# Minibinder variants against ribosomal protein bL21

The target is large ribosomal subunit protein bL21 from Leptospirillum ferrooxidans.

Target sequence: MAGFAVVRTGGKMYRVTPGQILVVEKIEGEGEVLLQEVLMVSDETGTVFAQGEKSIGVSVRAKILSQERDQKIIVFKKKKRKNYRRKQGHRQSVSRIRIEEIIRGA

Starting binder sequence: GKKEEMLSLIDEMIEFVKKNVRDKKAVRKFISIAEEVKKAIEEDEEDADIFFAALFMQFMNIIKKNGIENSPEAKKLIKIYKEIMGQ

Predicted starting complex, target first:
């Protein structure tokens, strides 16, 4: 039985399960990716530690479904002249991914 | 309450790791993760308890790697964790 993992990518933590679709900080590339910073795995056989890129016990295979831009934030500044408006748009680059498998021994 | 107990234990884990682990890169990584977990707890995030458990697993990993898991101080912190999480 597949359980869940706690992964850290892009400086943020996520609880993930196989089949789950989620939006995360942008991951470069396309197709399949391997999330290697796995802090914890829980399944029917017990919890397994993993950490960092050199963890030999656990990784999470995911598929990048799309590279997207998150909500744009516009900051308006007003001055007394008609050329007063300034827009500052912030778009967060994100990846929409599907969790395929929690891999042991990768 | 439980929230305050979790935050207090995280601080104690940070201090123990800072005091007893020589690999400063490993220490900084642990602290970074710990601060993320503290923030999740403070903000009542849905997965905060799971992140707290993940942090504790990182703590166990680092103390075992450094051969200090059997020290009286480490055993005290482990016992506190078990009490917080309902045994």
């Amino acid at each position: 039985m597949a359980g869940f993992a706690v992964v850290r990518t892009g400086g943020k933590m996520y609880r993930v399960t196989p089949g789950q679709i989620l939006v995360v900080e942008k991951i470069e590339g396309e197709g399949e990716v391997l999330l290697q910073e796995v802090l914890m795995v829980s399944d029917e056989t017990g919890t397994v530690f993993a950490q960092g890129e050199k963890s030999i016990g656990v990784s999470v295979r995911a598929k990048i479904l799309s590279q997207e831009r998150d909500q744009k934030i516009i900051v308006f500044k007003k001055k007394k002249r008609k050329n007063y408006r300034r827009k500052q748009g912030h778009r967060q680059s994100v990846s929409r991914i599907r969790i395929e498998e929690i891999i042991r021994g990768a | 309450g439980k929230k305050e107990e979790m935050l207090s234990l995280i601080d104690e884990m940070i201090e123990f790791v800072k005091k007893n682990v020589r690999d400063k890169k490993a220490v900084r990584k642990f602290i970074s993760i710990a601060e993320e977990v503290k923030k999740a707890i403070e903000e009542d995030e849905e997965d905060a308890d799971i992140f707290f458990a993940a942090l504790f697993m990182q703590f166990m990993n680092i103390i075992k790697k450094n051969g200090i898991e059997n020290s009286p101080e480490a055993k005290k912190l482990i016992k506190i964790y078990k009490e917080i999480m309902g045994q």

All structures and effects on binding here are a computational model's best guesses, not measured results.

## A26K, E36D, I50L

On the binder's helix 2, A26 has no stable partner and E36 forms a salt bridge with target R8. On helix 3, I50 rests against target F4 and R15. The predicted effect on binding is favorable, and this variant becomes the parent sequence.

K26 stays free, D36 keeps the bridge, and L50 additionally reaches target V6 and M40. Leucine may fit this hydrophobic patch better, though its contribution isn't isolated.

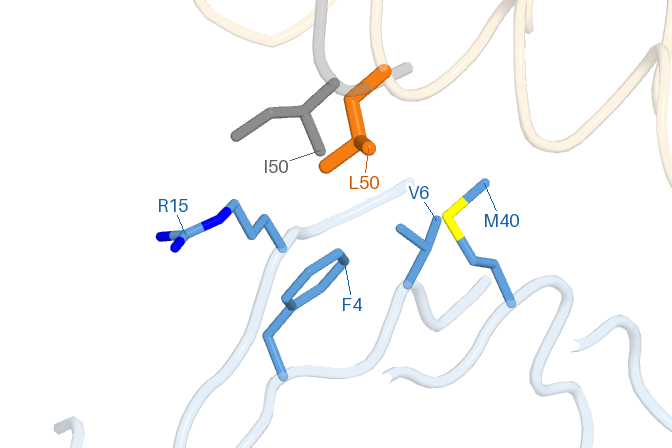
I50L beside target F4, V6, R15 and M40, with the old side chain gray, the new one orange and target residues blue. Dashes in these pictures mark polar contacts in a single prediction; a bond that most other predictions lack is treated as absent in the text.

## D36S, D47L, L50R

Binder D36 pairs with target R8, loop residue D47 leans on target R15, and L50 covers the hydrophobic patch. The modeled interface after these changes is much less stable, so they are dropped.

No reliable pose emerges. Arginine probably brings an unwelcome positive charge into a greasy site next to target R15.

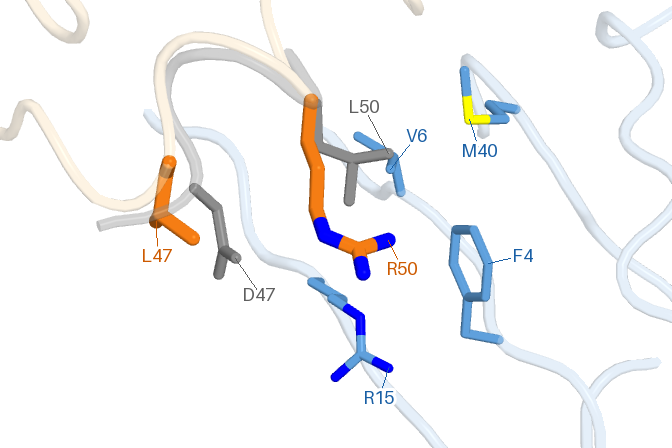
L50R and D47L laid onto the parent's pose, with target F4, V6, R15 and M40.

## V37L, A53K, E69D

Binder V37 contacts target M13, A53 grazes target M40, and loop residue E69 has no steady partner. In this variant, predicted recognition is poorer than in the parent sequence, which stays.

K53 reaches target F49, but L37 only brushes M13, and binder A54 and M57 lose M40. The larger leucine may disturb the neighboring packing.

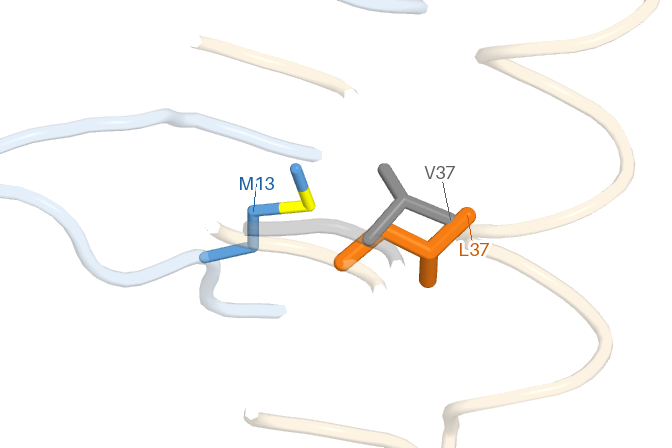
V37L beside target M13.

## E45D, D47N, L50F

In the binder's loop, E45 skims target K12 and D47 touches target R15, while L50 occupies the hydrophobic patch. Here's what these changes do: they lower predicted affinity, and are discarded.

N47 still meets R15, but F50 lacks leucine's contacts with target V6 and M40. A flat ring may fit poorly between them.

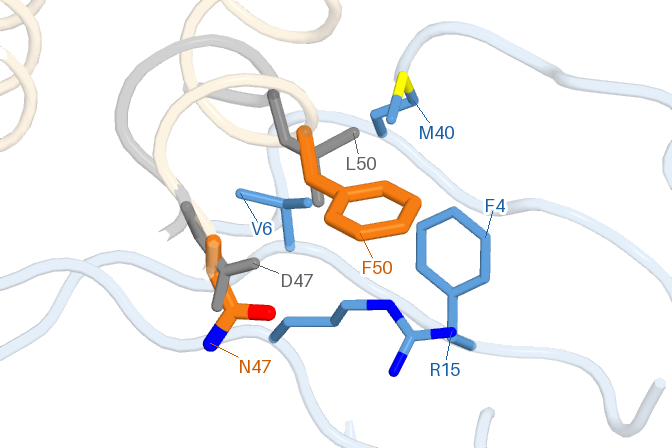
L50F and D47N near target F4, V6, R15 and M40.

## D36W, L50W, M57F

Binder D36 bridges to target R8, L50 covers the patch, and M57 lies along target M40, V48, F49 and A50. The modeled complex suggests that these aromatics greatly loosen binding, so the parent sequence stands.

W36 touches target K12 and M13 but cannot form the salt bridge, W50 misses target V6, and F57 misses F49. The added bulk seems to spoil the fit.

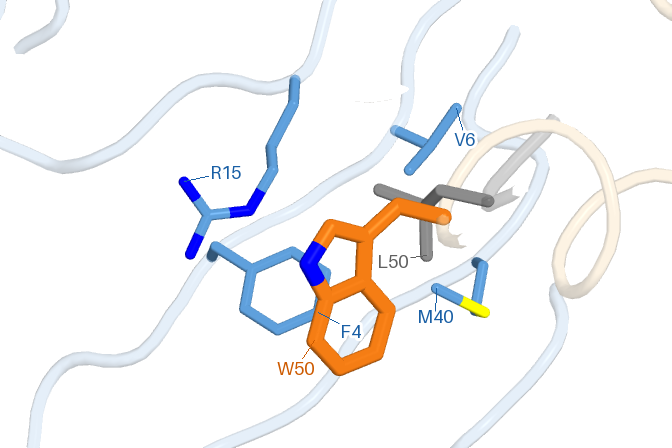
L50W with target F4, V6, R15 and M40.

## F51V, A54M, M57Y

Binder F51 sits against target V6, M13 and Y14, while A54 and M57 share target M40. This helix 3 variant is predicted to strongly disfavor complex formation and is not kept.

Its placement is too uncertain to read contacts from. Valine could leave a hollow where the ring was, and the larger replacements could crowd the target.

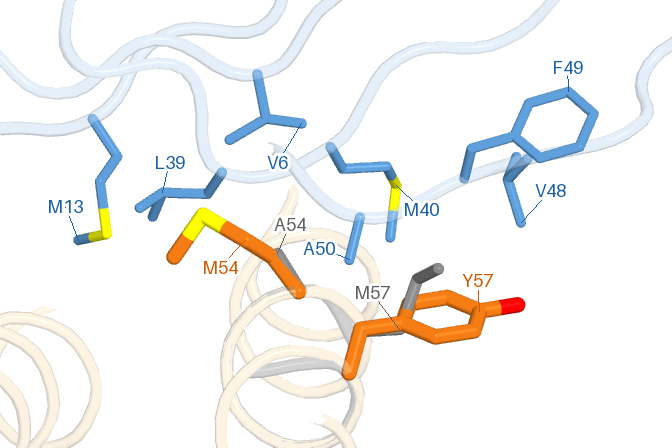
A54M and M57Y laid onto the parent's pose, near target M13, L39, M40 and F49.

## I33A, D47Q, F51Y

Binder I33 touches target R8 and L39, D47 meets target R15, and F51 covers target V6, M13 and Y14. The computed effect on binding is very detrimental, and the parent sequence remains.

Again there is no dependable pose. Lost packing at position 33 or a buried hydroxyl at 51 could be responsible.

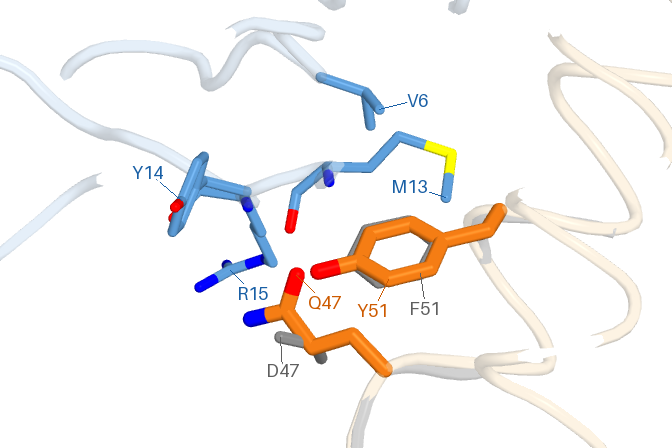
F51Y and D47Q laid onto the parent's pose, with target V6, M13, Y14 and R15.

## K25R, A40K, M57H, N61G

Binder K25 has no stable contact, A40 grazes target M13, M57 spans target M40 and V48 to A50, and N61 brushes target Q51. The interface after these changes is predicted to be more stable, making this the new parent sequence.

The binder shifts. K40 lies against M13 and hydrogen-bonds to its backbone, while H57 contacts target F49 and Q51. R25 stays free, G61 makes only light contact, and D36 loses its bridge to target R8. Lysine's long stem and donor tip may supply a new anchor, but all four changes arrive together.

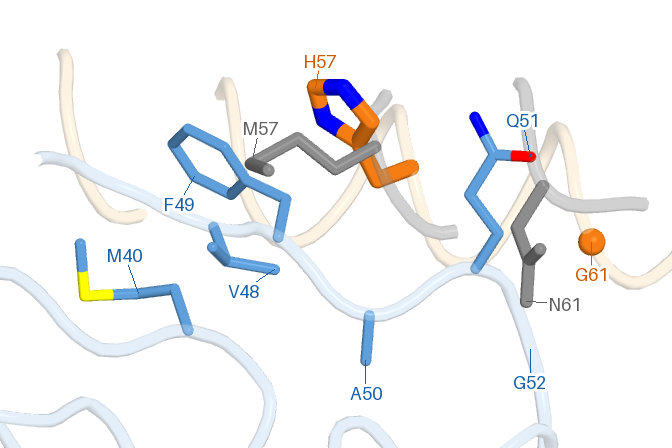
M57H and N61G near target M40, F49, Q51 and G52.

## I33Y, F51W, M60T

Binder I33 now touches target R8, G11 and M13, F51 covers target V6 and M13 to R15, and M60 skims target Q51. In this variant, predicted recognition is far poorer than in the parent sequence, which is retained.

W51 keeps the same partners and T60 hydrogen-bonds to Q51, yet binder D47, L55 and Q58 lose packing. Larger rings may prop the surfaces apart.

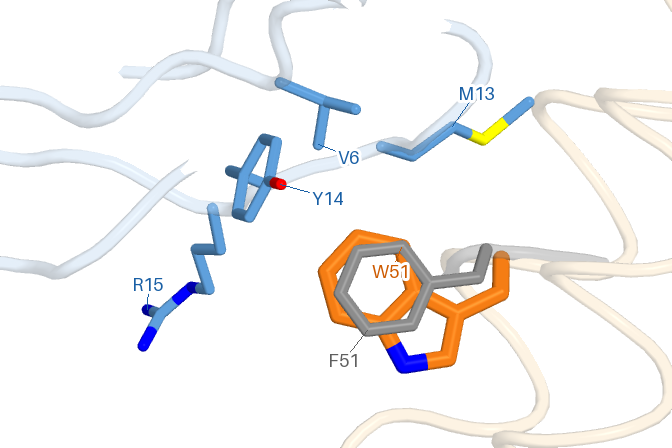
F51W with target V6, M13, Y14 and R15.

## K29Y, H57N, Q58R

Binder K29 pairs with target E37, H57 touches target F49 and Q51, and Q58 hydrogen-bonds to the target backbone at A50 and G52. Here's what this variant does: it sharply lowers predicted affinity, so it is dropped.

N57 gains a hydrogen bond to Q51, but Y29 trades the salt bridge for a hydrogen bond and R58 loses A50. Those losses plausibly outweigh the gain.

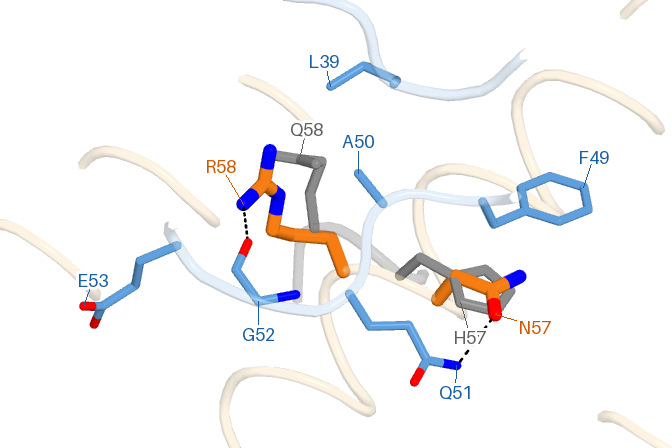
Q58R and H57N near target L39, F49, A50, Q51 and G52.

## L50A, A54M, Q58L, K64M

Binder L50 fills the patch, A54 contacts target M13 and F49, Q58 holds the target backbone, and K64 hydrogen-bonds to target Q51. Modeling suggests that these changes greatly loosen binding, and none is kept.

No trustworthy pose results. Removing leucine's packing along with two hydrogen-bonding side chains is a likely cause.

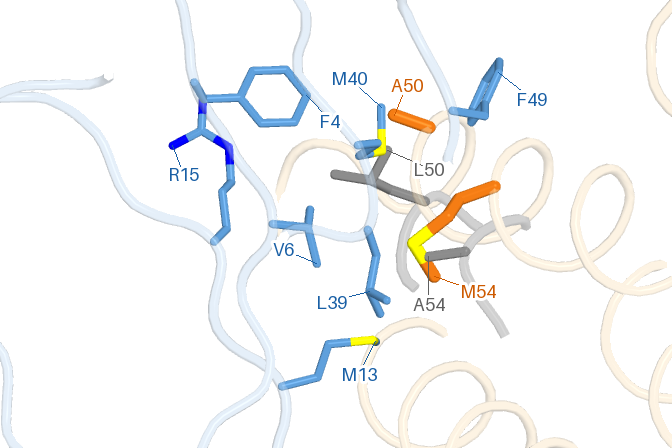
A54M and L50A with target F4, V6, M13, M40 and F49.

## E4D, K29R, A53K

Binder E4, on helix 1, has no steady target contact. K29 pairs with target E37 close to target R8, and A53 touches target F49. These changes are predicted to favor complex formation and enter the parent sequence.

D4 stays free and K53 keeps F49. R29 retains the E37 bridge and reaches target E53, which now forms salt bridges with binder R25 and K26. This basic cluster may explain the gain. A53K also appeared in a discarded variant, so its own value is unclear.

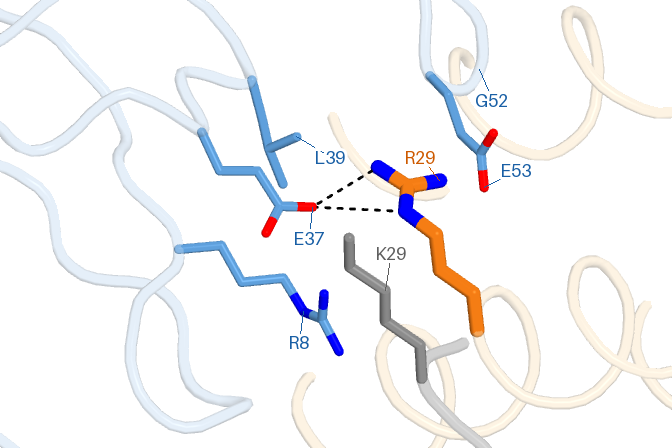
K29R among target R8, E37, L39, G52 and E53.

## R29K, L50F, A54I

Binder R29 engages target E37 and E53, L50 spans the patch and target F49, and A54 meets target M13 and F49. The predicted effect on binding is strongly detrimental, so the parent sequence stays.

K29 keeps E37, but the E53 bridges vanish. F50 loses target V6 and R15, while I54 reaches target V6, L39 and M40. That extra packing apparently cannot compensate.

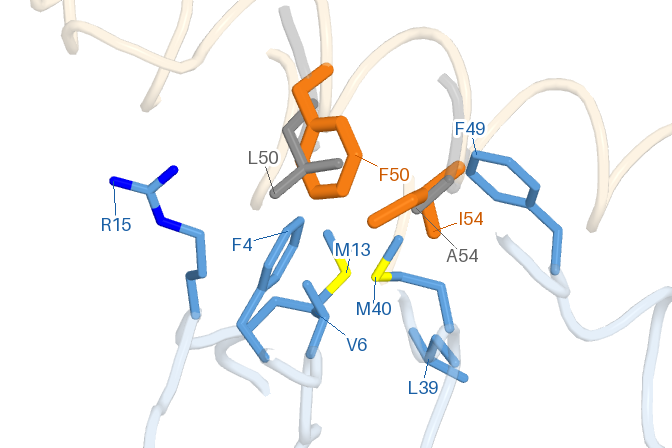
L50F and A54I with target F4, V6, L39, M40 and F49.

## K40Q, K53I, A54W

Binder K40 holds the backbone of target M13, while K53 and A54 both touch target F49. The modeled interface after these changes is far less stable, and they are discarded.

Q40 preserves the backbone bond and W54 adds one to target L39, but I53 disengages and binder K26 loses target E53. Tryptophan may be too large here, though the mixed contacts don't explain so large a drop.

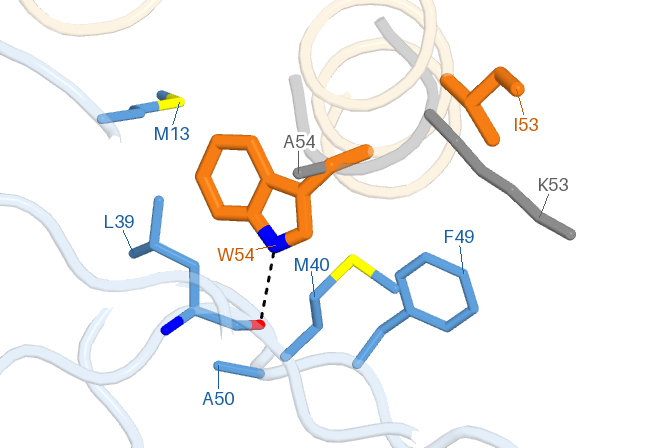
A54W and K53I near target M13, L39, M40 and F49.

## R25Y, I33V, L50F

Binder R25 bridges to target E53, I33 leans on target R8, and L50 fills the patch. In this variant, computed recognition is much poorer than in the parent sequence, which carries on.

V33 keeps R8 and adds target M13, but Y25 has no steady partner and F50 again misses target V6. Both lost charge and altered shape probably matter.

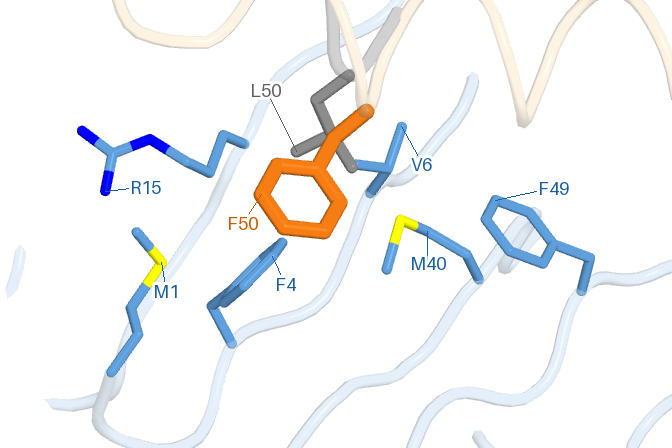
L50F beside target F4, V6, R15, M40 and F49.

## R29Y, F51L, K53R, K64E

Binder R29 pairs with target E37, F51 covers target V6 and M13 to R15, K53 touches target F49, and K64 grazes target Q51. Here's what these changes do: they lower expected affinity, and are not adopted.

R53 keeps F49 and E64 hydrogen-bonds to Q51. However, Y29 loses E37 and L51 falls short of target Y14 and R15, suggesting that the charge and the ring are useful.

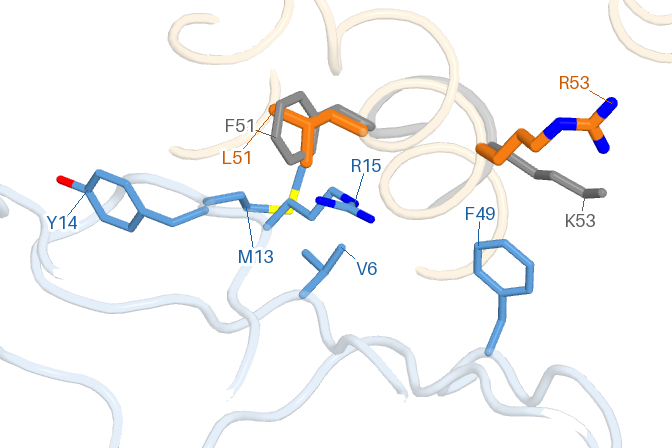
F51L and K53R with target V6, M13, Y14, R15 and F49.

## A54Y, H57Y, K64I

Binder A54 sits against target M13 and F49, H57 also touches F49, and K64 brushes target Q51. The modeled complex suggests much looser binding, so the parent sequence is unchanged.

Y54 adds target L39 and Y57 adds Q51, while I64 has no stable contact. Binder V37 loses M13 and L50 loses target V6, as though the tyrosines displace existing packing.

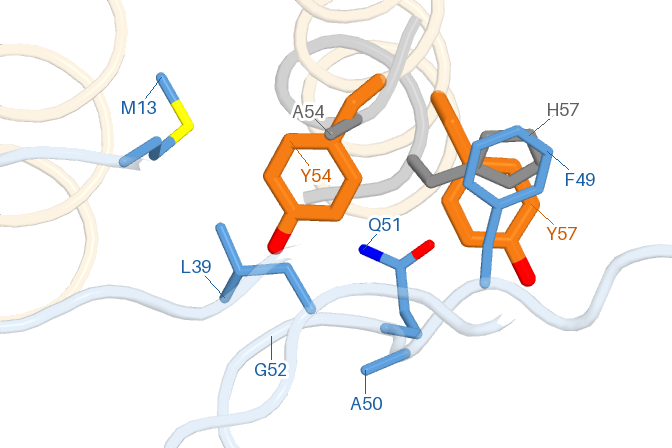
A54Y and H57Y near target M13, L39, F49 and Q51.

## D36G, H57M, G61P

Binder D36 touches target K12 and hydrogen-bonds to the backbone of target M13. H57 rests on target F49, and G61 skims target Q51 and G52. This variant is predicted to strongly disfavor complex formation and is dropped.

M57 keeps F49 and P61 presses on Q51 and G52, but G36 hardly reaches M13 and binder K40 lets go of it. Glycine and proline may also destabilize their helices.

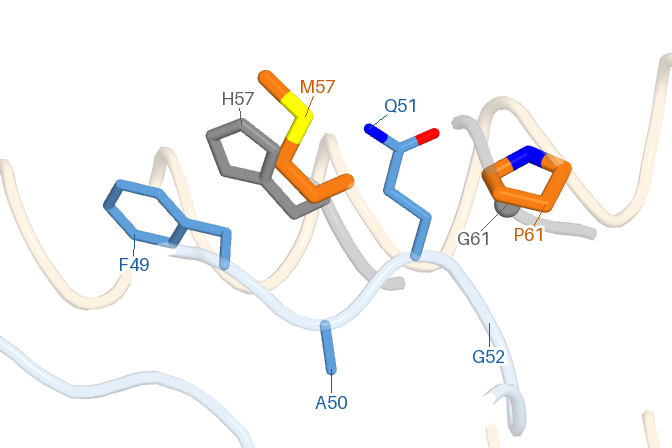
H57M and G61P with target F49, A50, Q51 and G52.

## What this target wants from a binder

The best design is the E4D, K29R, A53K variant, which also carries K25R, A26K, E36D, A40K, I50L, M57H and N61G. Its predicted binding is far better than the starting binder's, and its interface is modeled with confidence.

Final binder sequence: GKKDEMLSLIDEMIEFVKKNVRDKRKVRRFISIAEDVKKKIEEDEEDADLFFKALFHQFMGIIKKNGIENSPEAKKLIKIYKEIMGQ

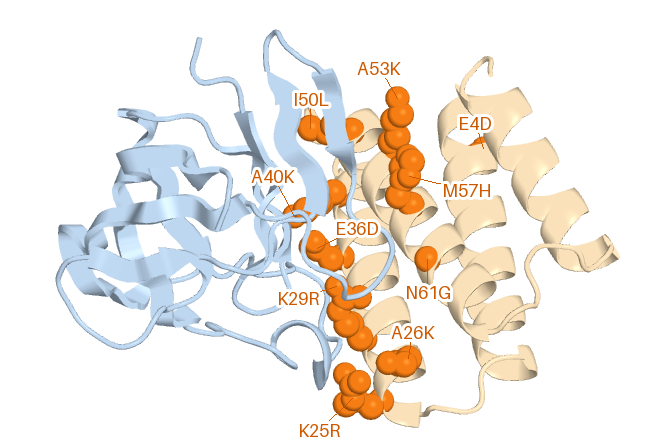
The whole final complex, with the target pale blue, the binder pale orange and side chains that differ from the start as orange spheres.

Because the changes come in groups, preferences at single positions are inferences. On binder helix 3, the predictions favor leucine at 50 against target F4, V6, R15, M40 and F49, phenylalanine at 51 over target V6 and M13 to R15, and a small alanine at 54. Binder K53 and H57 rest on target F49, while Q58 hydrogen-bonds to the target backbone at A50 and G52.

On helix 2, they favor basic side chains at 25, 26 and 29 facing target E53 and E37. Binder S32 and I33 engage target R8, V37 contacts target M13, and polar D36 and K40 hold the M13 backbone. In the following loop, acidic D47 pairs with target R15.

The predictions argue against aromatics, arginine or alanine at binder position 50, replacing F51, enlarging A54, removing the basic cluster, and giving up the hydrogen bonds to the target's backbone. New contacts from bulkier side chains often come at the expense of those already holding the modeled complex together.